# Reshaping a nanobody against cytidylate kinase

A tryptophan on one of the target's helices marked the site where a nanobody was modelled against cytidylate kinase from Eubacteriales. All structures and binding effects described here were computed, and none was measured.

Target sequence: MHKKIITISREFGSGGRTIGKMAAEELGISCYDRELIERVAEKTGFAAEYVREQGEDVPARNLFAYVSAGRGMDGLSPEDYLWAAQSKVIWELAEKEPCVIVGRCADYVLRNRTDCLNVFIHASMEKRAERIVRLYGERDTSPMKRLREKDKRRKVNYKYYTDREWGMAQNYHITLDSGELGQERCVQILTDLYKTEYV

Starting nanobody: QVQLQESGGGLVQAGGSLRLSCAASGSSIRFNVVGWYRQAPGKQRELLASILGDRLKDYADSVKDRFTISRDNAKNTVYLQINSLKPEDTAVYYCNSKELLSIRSSIDYWGQGTQVTVSS

Predicted structure:
Amino acid sequence: MHKKIITISREFGSGGRTIGKMAAEELGISCYDRELIERVAEKTGFAAEYVREQGEDVPARNLFAYVSAGRGMDGLSPEDYLWAAQSKVIWELAEKEPCVIVGRCADYVLRNRTDCLNVFIHASMEKRAERIVRLYGERDTSPMKRLREKDKRRKVNYKYYTDREWGMAQNYHITLDSGELGQERCVQILTDLYKTEYV
Amino acid sequence: QVQLQESGGGLVQAGGSLRLSCAASGSSIRFNVVGWYRQAPGKQRELLASILGDRLKDYADSVKDRFTISRDNAKNTVYLQINSLKPEDTAVYYCNSKELLSIRSSIDYWGQGTQVTVSS
Repeated sequence: MHKKIITISREFGSGGRTIGKMAAEELGISCYDRELIERVAEKTGFAAEYVREQGEDVPARNLFAYVSAGRGMDGLSPEDYLWAAQSKVIWELAEKEPCVIVGRCADYVLRNRTDCLNVFIHASMEKRAERIVRLYGERDTSPMKRLREKDKRRKVNYKYYTDREWGMAQNYHITLDSGELGQERCVQILTDLYKTEYV
Repeated sequence: QVQLQESGGGLVQAGGSLRLSCAASGSSIRFNVVGWYRQAPGKQRELLASILGDRLKDYADSVKDRFTISRDNAKNTVYLQINSLKPEDTAVYYCNSKELLSIRSSIDYWGQGTQVTVSS
């Protein structure tokens, strides 16, 4: 039995998204990251603008109306509905084709499948700090603080929707230190595991 | 298209318990918002509990310490455990599955309901 899906969770600045894209390219399969999942969710009726505006920018008029009504009707937040819509997209993409899925709790969403390779990519704080400064530049907030805040948000979100501890080795089939191994070696390991014949 | 069938209702003495089931066929309700409602004669239908995914649950204040909603996605079924029943809980209990099409539109599927009667 071969793997069909790779799910990638990762620490901020570890290069997990890049490793995922490179692995998908080498395997000749699609790679779905956060932004692409949001676009597909929009096509299925749940707008990417809603997610962006609630989490980052100015809310649209329709989103305000929905937020006001949704909580009152069934006690669930608009964020909960968005999580459900993205989870449905992930489920449907994985049913449709072999692919790499980056983030969005995909390891949990697809937890009942036996053909998923669940991966966690990490690196030392020092290596990740160097990388985010190189890629995104200096900010008012120190690189170390930026790493802690982003990872904390990922950890809190993962715990809220999954009741699992983000980054705990037991949640994944493999964890890789991209800072020590380098991105190319991580890609080789993942593609080898993907191609392996399993019992 | 989803078809919903409630079961598990019946006559029970005050203080008793029942487990209501909402079995779905046709399509998966795994990512739908599923709610349990009840309607007593001459009253409006009221929302008791809702579930999204496995863990996102909400309850009406009137039942939050007595009722528990859960789901089994392998069986495409949602449950409502109703404990410490009182005569005022007597009603027809309905399951609703809401498939979200967008932030402004959904398709609601309703079951036929199951009668719960609580005697003194």

Numbering runs sequentially along each chain, without an antibody scheme. Each step made substitutions in the baseline, the best nanobody so far.

## CDR1 and the other binding loops

F31L/R55L/L100P was predicted to bind far less avidly than the baseline. In CDR1, Phe31 had rested against the target's Ser87, Lys88 and Trp91. Arg55 in CDR2 had formed a salt bridge with target Asp163, and Leu100 in CDR3 had touched target Phe46 and Tyr81. Losing a ring, a charge and backbone freedom could each have mattered, but no reliable pose emerged to tell.

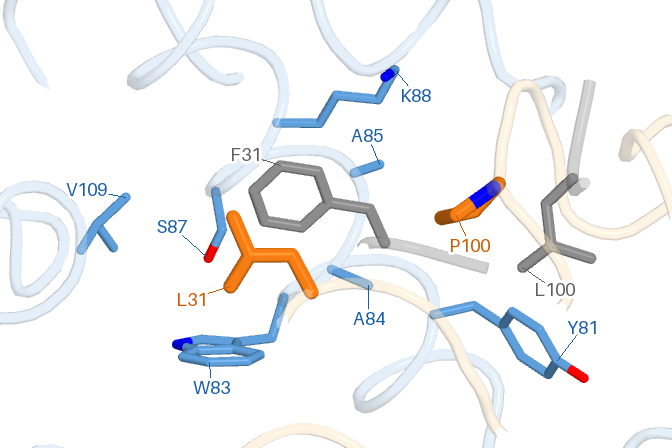
F31L and L100P near target Tyr81, Ser87 and Lys88, with old side chains gray, new ones orange and target residues blue. Dashes in these pictures mark polar contacts in a single prediction; only those that persist from model to model count as bonds in the text.

I29L/R55N presumably made the binder inferior in predicted affinity. Ile29 in CDR1 had no stable contact, while asparagine could not reproduce Arg55's charge pairing with target Asp163. The new placement was uncertain, leaving the cause open.

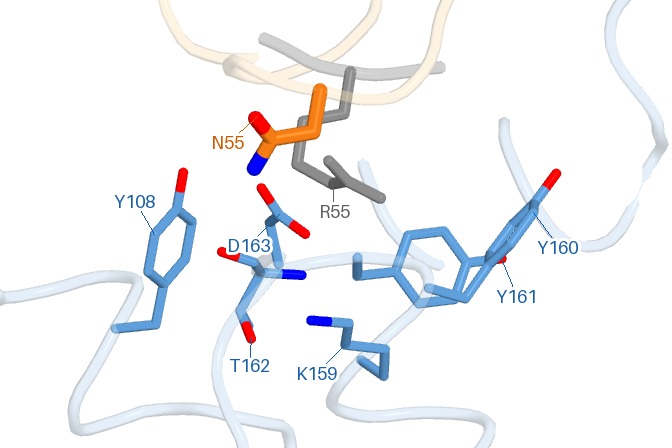
R55N near target Thr162 and Asp163.

R30Y/F31T/S50N was likely to bind much less avidly. It altered both binder residues lying on target Trp91, along with CDR2's Ser50, which had hydrogen-bonded to the backbone of target Asp74. Threonine offers much less surface than phenylalanine, though no dependable model showed the consequences.

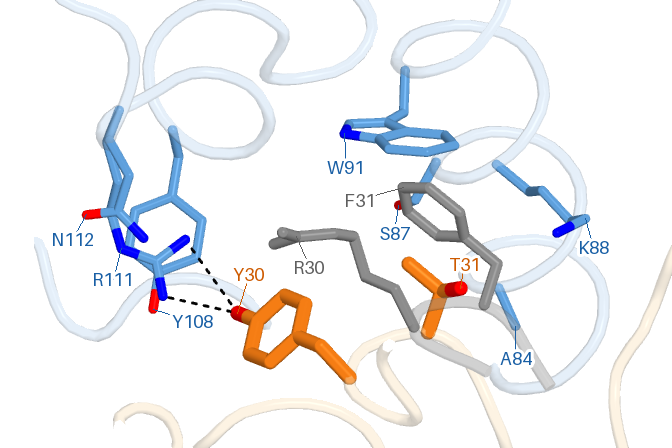
R30Y and F31T near target Lys88 and Trp91.

For L56F/L100V/R104Y, predicted affinity was compromised. Leu56 in CDR2 had nestled among target Asp80, Trp83, Tyr160 and Tyr161, whereas Arg104 in CDR3 had no lasting partner. A ring at 56 might have crowded its neighbors, or valine at 100 fallen short of its partners; the pose was too doubtful to say.

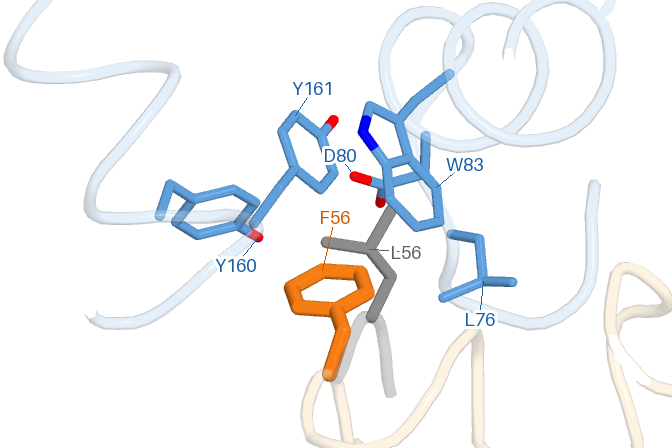
L56F near target Asp80, Trp83, Tyr160 and Tyr161.

F31W/L52F/L101P was expected to render the binder less potent at binding. It enlarged Phe31 and CDR2's Leu52, which had lain against target Leu76, Asp80 and Ala84. Proline, lacking an amide hydrogen, might also have disturbed Leu101's backbone hydrogen bond to target Gly45. Again, the complex could not be placed reliably.

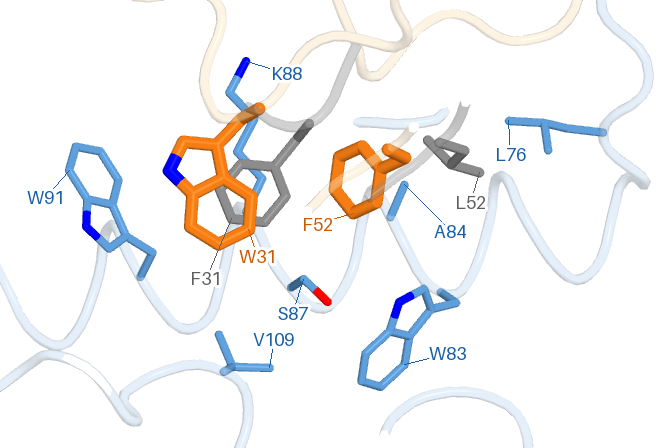
F31W and L52F near target Leu76, Ala84 and Trp91.

## CDR2 and the flanking contacts

The D54E/R55V/L56G mutant was predicted to bind far less avidly. Glutamate kept the charge with which Asp54 had paired with target Arg111, but valine removed Arg55's charge and glycine stripped away Leu56's side chain. No trustworthy structure separated these effects.

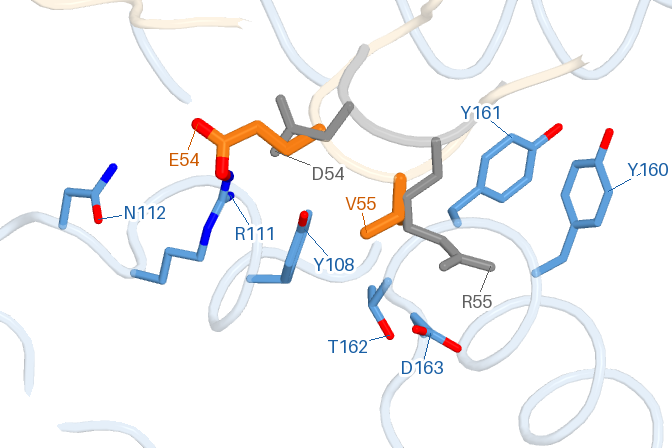
D54E and R55V near target Arg111 and Asp163.

F31Y/S102T left the binder greatly inferior in modelled binding. It added just a hydroxyl to the ring beside target Trp91 and a methyl to the CDR3 serine touching target Gly45. Such additions can be costly in tight spaces, but without a settled pose this remained conjecture.

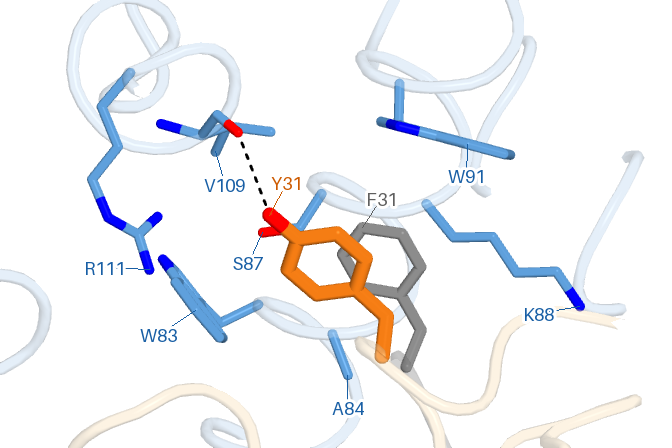
F31Y near target Ser87, Lys88 and Trp91.

S50Q/D54I/L101D was also likely to bind much less avidly. Isoleucine could not pair with target Arg111, and glutamine was perhaps too long to copy Ser50's hydrogen bond to target Asp74. Position 101 also acquired a charge. The resulting geometry was unresolved.

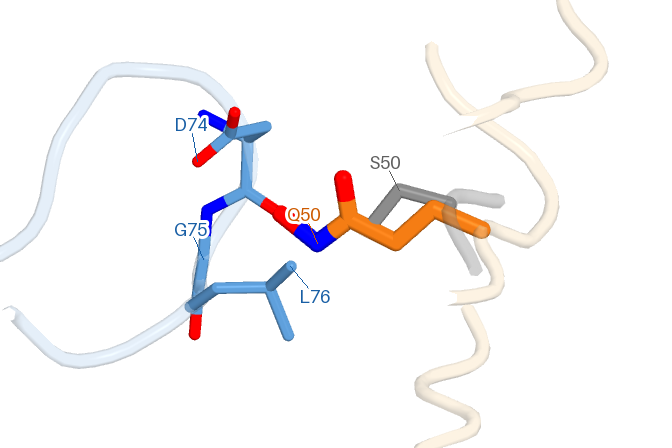
S50Q near target Asp74, Gly75 and Leu76.

Predicted affinity fell with L100W/R104S. Tryptophan met the same target residues as leucine, Phe46 and Tyr81. Ser104 grazed target Tyr66, and the binder's framework Leu47 gained contact with target Met73. These contacts did not explain the decline.

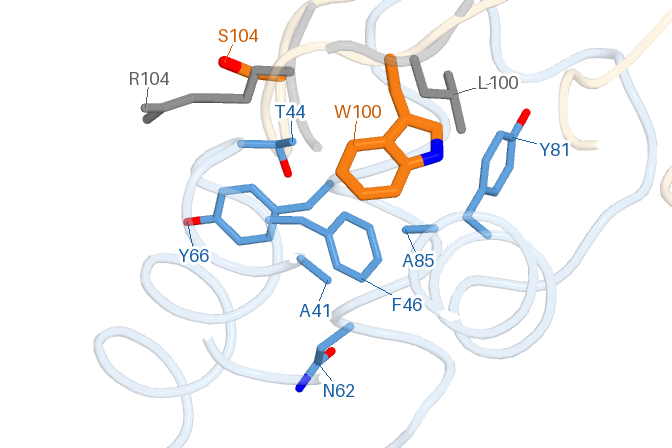
L100W and R104S near target Phe46, Tyr66 and Tyr81.

D54E/R55V/D58Y was expected to make binding more potent, and it became the baseline. Glu54 preserved the salt bridge to target Arg111. Val55 gave up the one to target Asp163 but still touched that residue and Thr162, and added Tyr161. Tyr58 extended its position's contact from target Gly75 to Asp74, and plausibly suited this acidic loop better than an aspartate had. D54E/R55V had fared badly alongside L56G, which showed how much the accompanying substitution mattered.

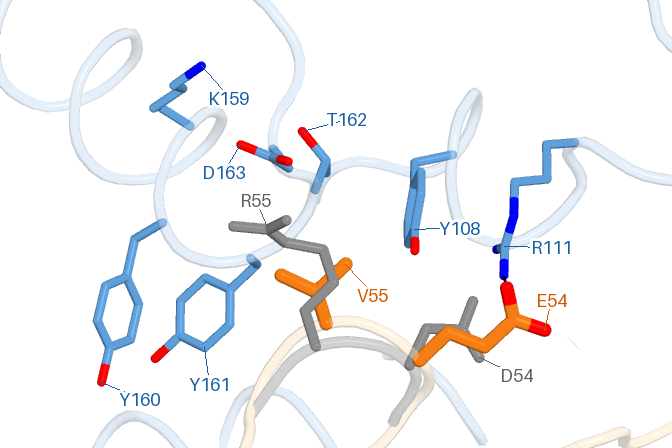
D54E and R55V near target Arg111, Tyr161 and Asp163.

The L52F/L56W mutant was predicted to bind far less avidly than this new baseline. Phe52 retained target Trp83 and Ala84 but lost Leu76 and Asp80. Trp56 reached further than leucine and hydrogen-bonded to target Asp80 and Tyr160. However, the binder shifted, parting Tyr58 from target Asp74 and Ile103 from target Glu49 and Tyr50. The larger rings apparently made local contacts at the expense of overall fit.

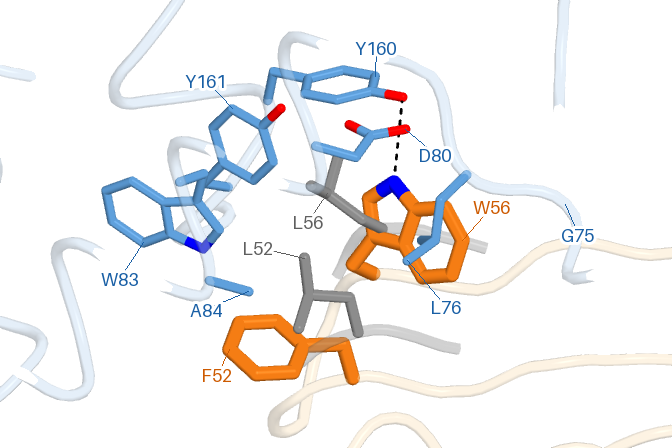
L52F and L56W near target Asp80, Trp83 and Tyr160.

## CDR3 and the rim of the site

R30L/F31I/I103P presumably made the binder inferior in computed affinity. Leu30 kept target Trp91 and added Asn112, but Ile31 lost target Ser87. Pro103 held target Phe46 while releasing Glu49 and Tyr50. The binder moved and formed backbone hydrogen bonds elsewhere, which seemingly did not offset the reduced packing.

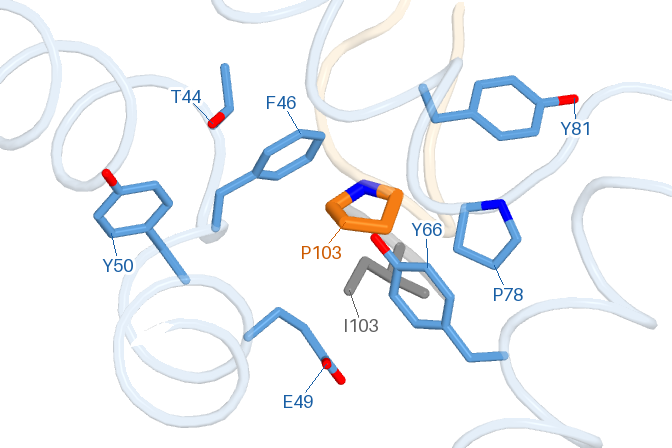
I103P near target Phe46, Glu49 and Tyr50.

S102D/I103N was likely to bind about as well as the baseline and was not kept. Asp102 exchanged serine's hydrogen bond to target Glu49 for contact with Thr44. Asn103 left target Phe46, Glu49 and Tyr50 and only brushed Asn62 and Leu63, while the binder's Arg104 lost its salt bridge to Glu49. These CDR3 contacts therefore seemed dispensable.

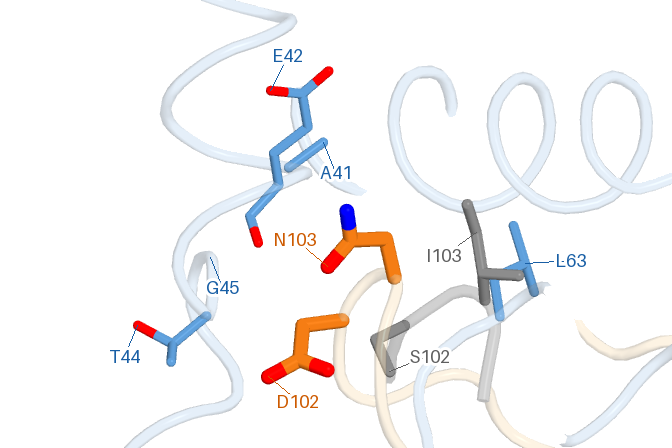
S102D and I103N near target Thr44 and Leu63, with the old binder superimposed on the new pose.

Predicted affinity was reduced for R30L/S102Q/I103S. This time Leu30 had no persistent contact, giving up target Trp91. In a shifted pose, Gln102 formed a backbone hydrogen bond with target Lys43, and Ser103 merely skimmed Lys43 and Thr44. Since the preceding step had tolerated changes at 102 and 103, suspicion fell on R30L, though it was never tested alone.

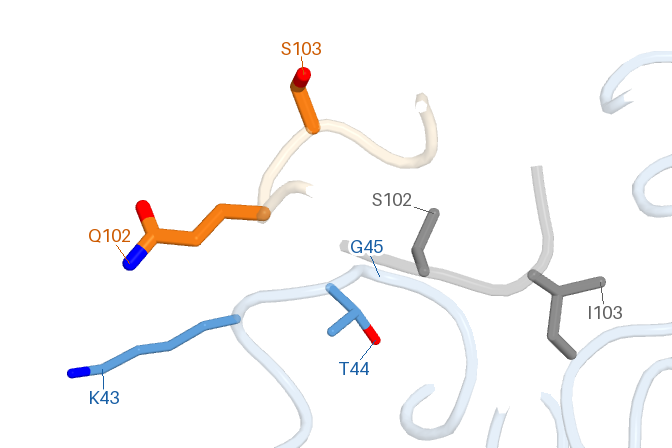
S102Q and I103S near target Lys43 and Thr44, with the old binder superimposed on the new pose.

Y58N/S102T/R104D was expected to leave binding about equally potent, so the baseline stayed. Asn58 lost contact with target Asp74 but hydrogen-bonded to the Gly75 backbone. Thr102 lightly touched target Gly45 and Phe46, and Asp104 abandoned arginine's salt bridges to target Glu49 and Glu53. Exposed salt bridges often contribute little, because water competes for both charges.

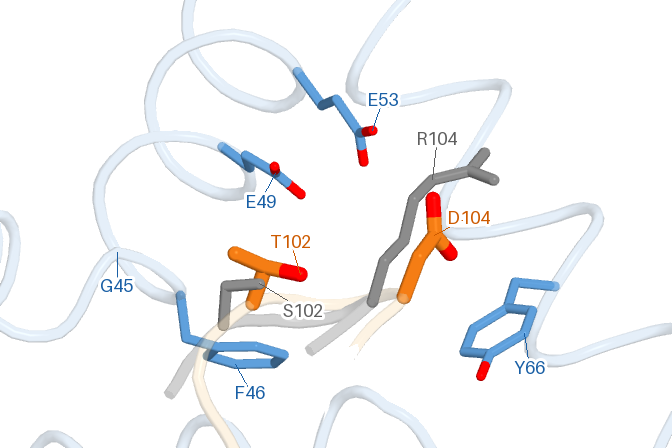
S102T and R104D near target Phe46, Glu49 and Glu53.

## The helical face and the Asp74 loop

The F31N/V33Y/L101F mutant was predicted to bind far less avidly. Asn31 made only glancing contact with target Trp91 and Arg111, and Phe101 remained peripheral. In CDR1, Tyr33 lost valine's contact with target Tyr81 and hydrogen-bonded to the Asp74 backbone, while the binder's Ser50 lost its bond there. As the pose moved, Leu52 left target Ala84 and Leu56 left Asp80, suggesting that the central packing had loosened.

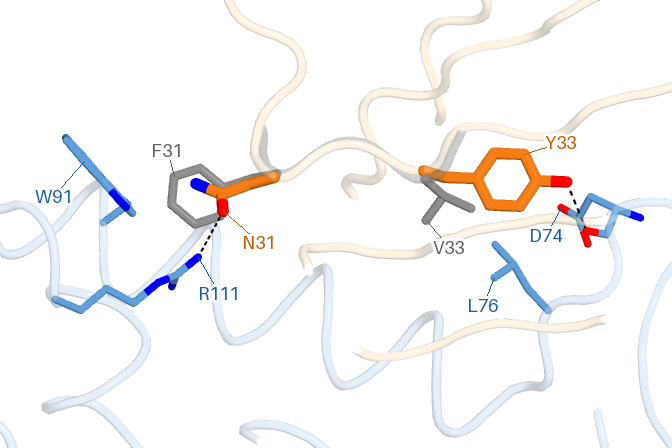
F31N and V33Y near target Asp74, Leu76 and Trp91, with the old binder superimposed on the new pose.

G53L/L56G made the binder far superior in predicted affinity and became the baseline. Gly53 in CDR2 had made no regular contact, whereas leucine lay against target Trp83 and Ala84. Gly56 surrendered target Tyr160 and Tyr161 and only skirted Leu76 and Asp80. The binder resettled, bringing Val33 onto target Asp74 and Ser50 onto Leu76, while Val55 left target Thr162 and Asp163. L56G had appeared in a poor variant earlier, so the benefit probably depended on context, perhaps on moving a nonpolar side chain to the helix face.

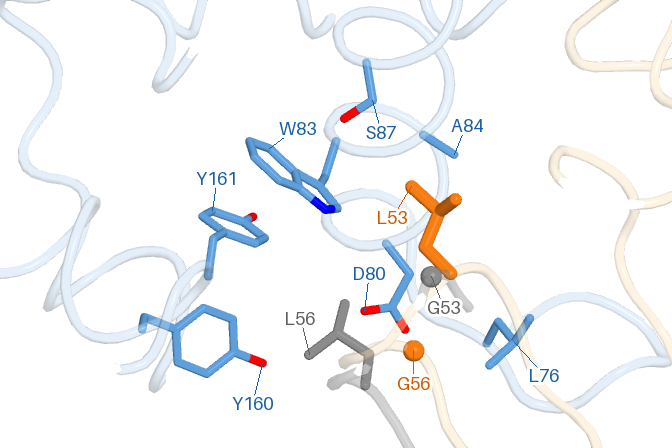
G53L and L56G near target Asp80, Trp83 and Ala84.

L52I/L53I was likely to bind much less avidly than that baseline. Ile52 kept leucine's partners, but Ile53 lost target Ala84. The binder's Val55 left target Tyr161, its Lys98 lost a salt bridge to target Asp74, and its Arg104 approached the like-charged target Arg71. Isoleucine branches closer to the backbone than leucine, so shape probably mattered as well as hydrophobicity.

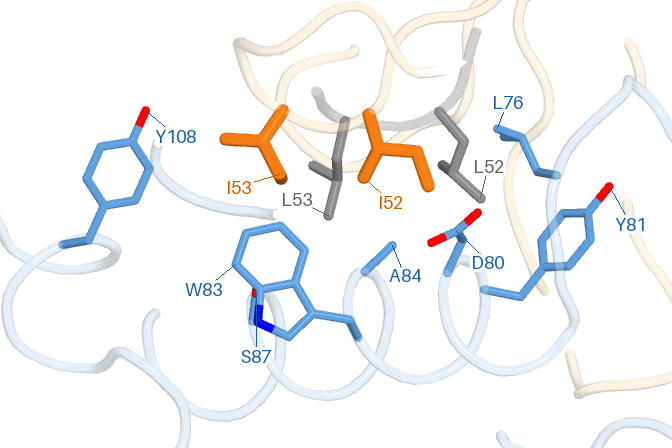
L52I and L53I near target Leu76, Trp83 and Ala84.

## What the target wants

The best design carried G53L/D54E/R55V/L56G/D58Y. It had a confidently modelled interface and was predicted to bind far better than the starting nanobody.

Final nanobody: QVQLQESGGGLVQAGGSLRLSCAASGSSIRFNVVGWYRQAPGKQRELLASILLEVGKYYADSVKDRFTISRDNAKNTVYLQINSLKPEDTAVYYCNSKELLSIRSSIDYWGQGTQVTVSS

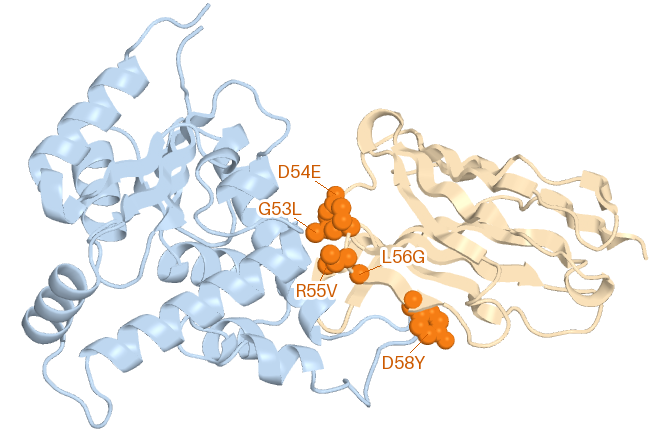
The final complex, with the target pale blue, the binder pale orange and side chains differing from the start as orange spheres.

The predictions favored nonpolar coverage of the target helix running from Asp80 to Trp91: leucines at binder positions 52 and 53, with glycine at 56, and Phe31 with Arg30 beside target Trp91. Around this core, they favored an acid at 54 facing target Arg111, valine at 55 against target Tyr161, and Leu100 on target Phe46 and Tyr81. The target's Asp74 loop was met by the binder's small Val33 and Ser50, its positive Lys98 and a neutral residue at 58, either tyrosine or asparagine.

The predictions disfavored variants that replaced Phe31, put rings at 52 or 56, swapped the paired leucines for isoleucines, or introduced proline into CDR3. Positions 102 to 104 were more forgiving of polar substitutions. Because substitutions always came in groups, these preferences applied most securely to the combinations modelled.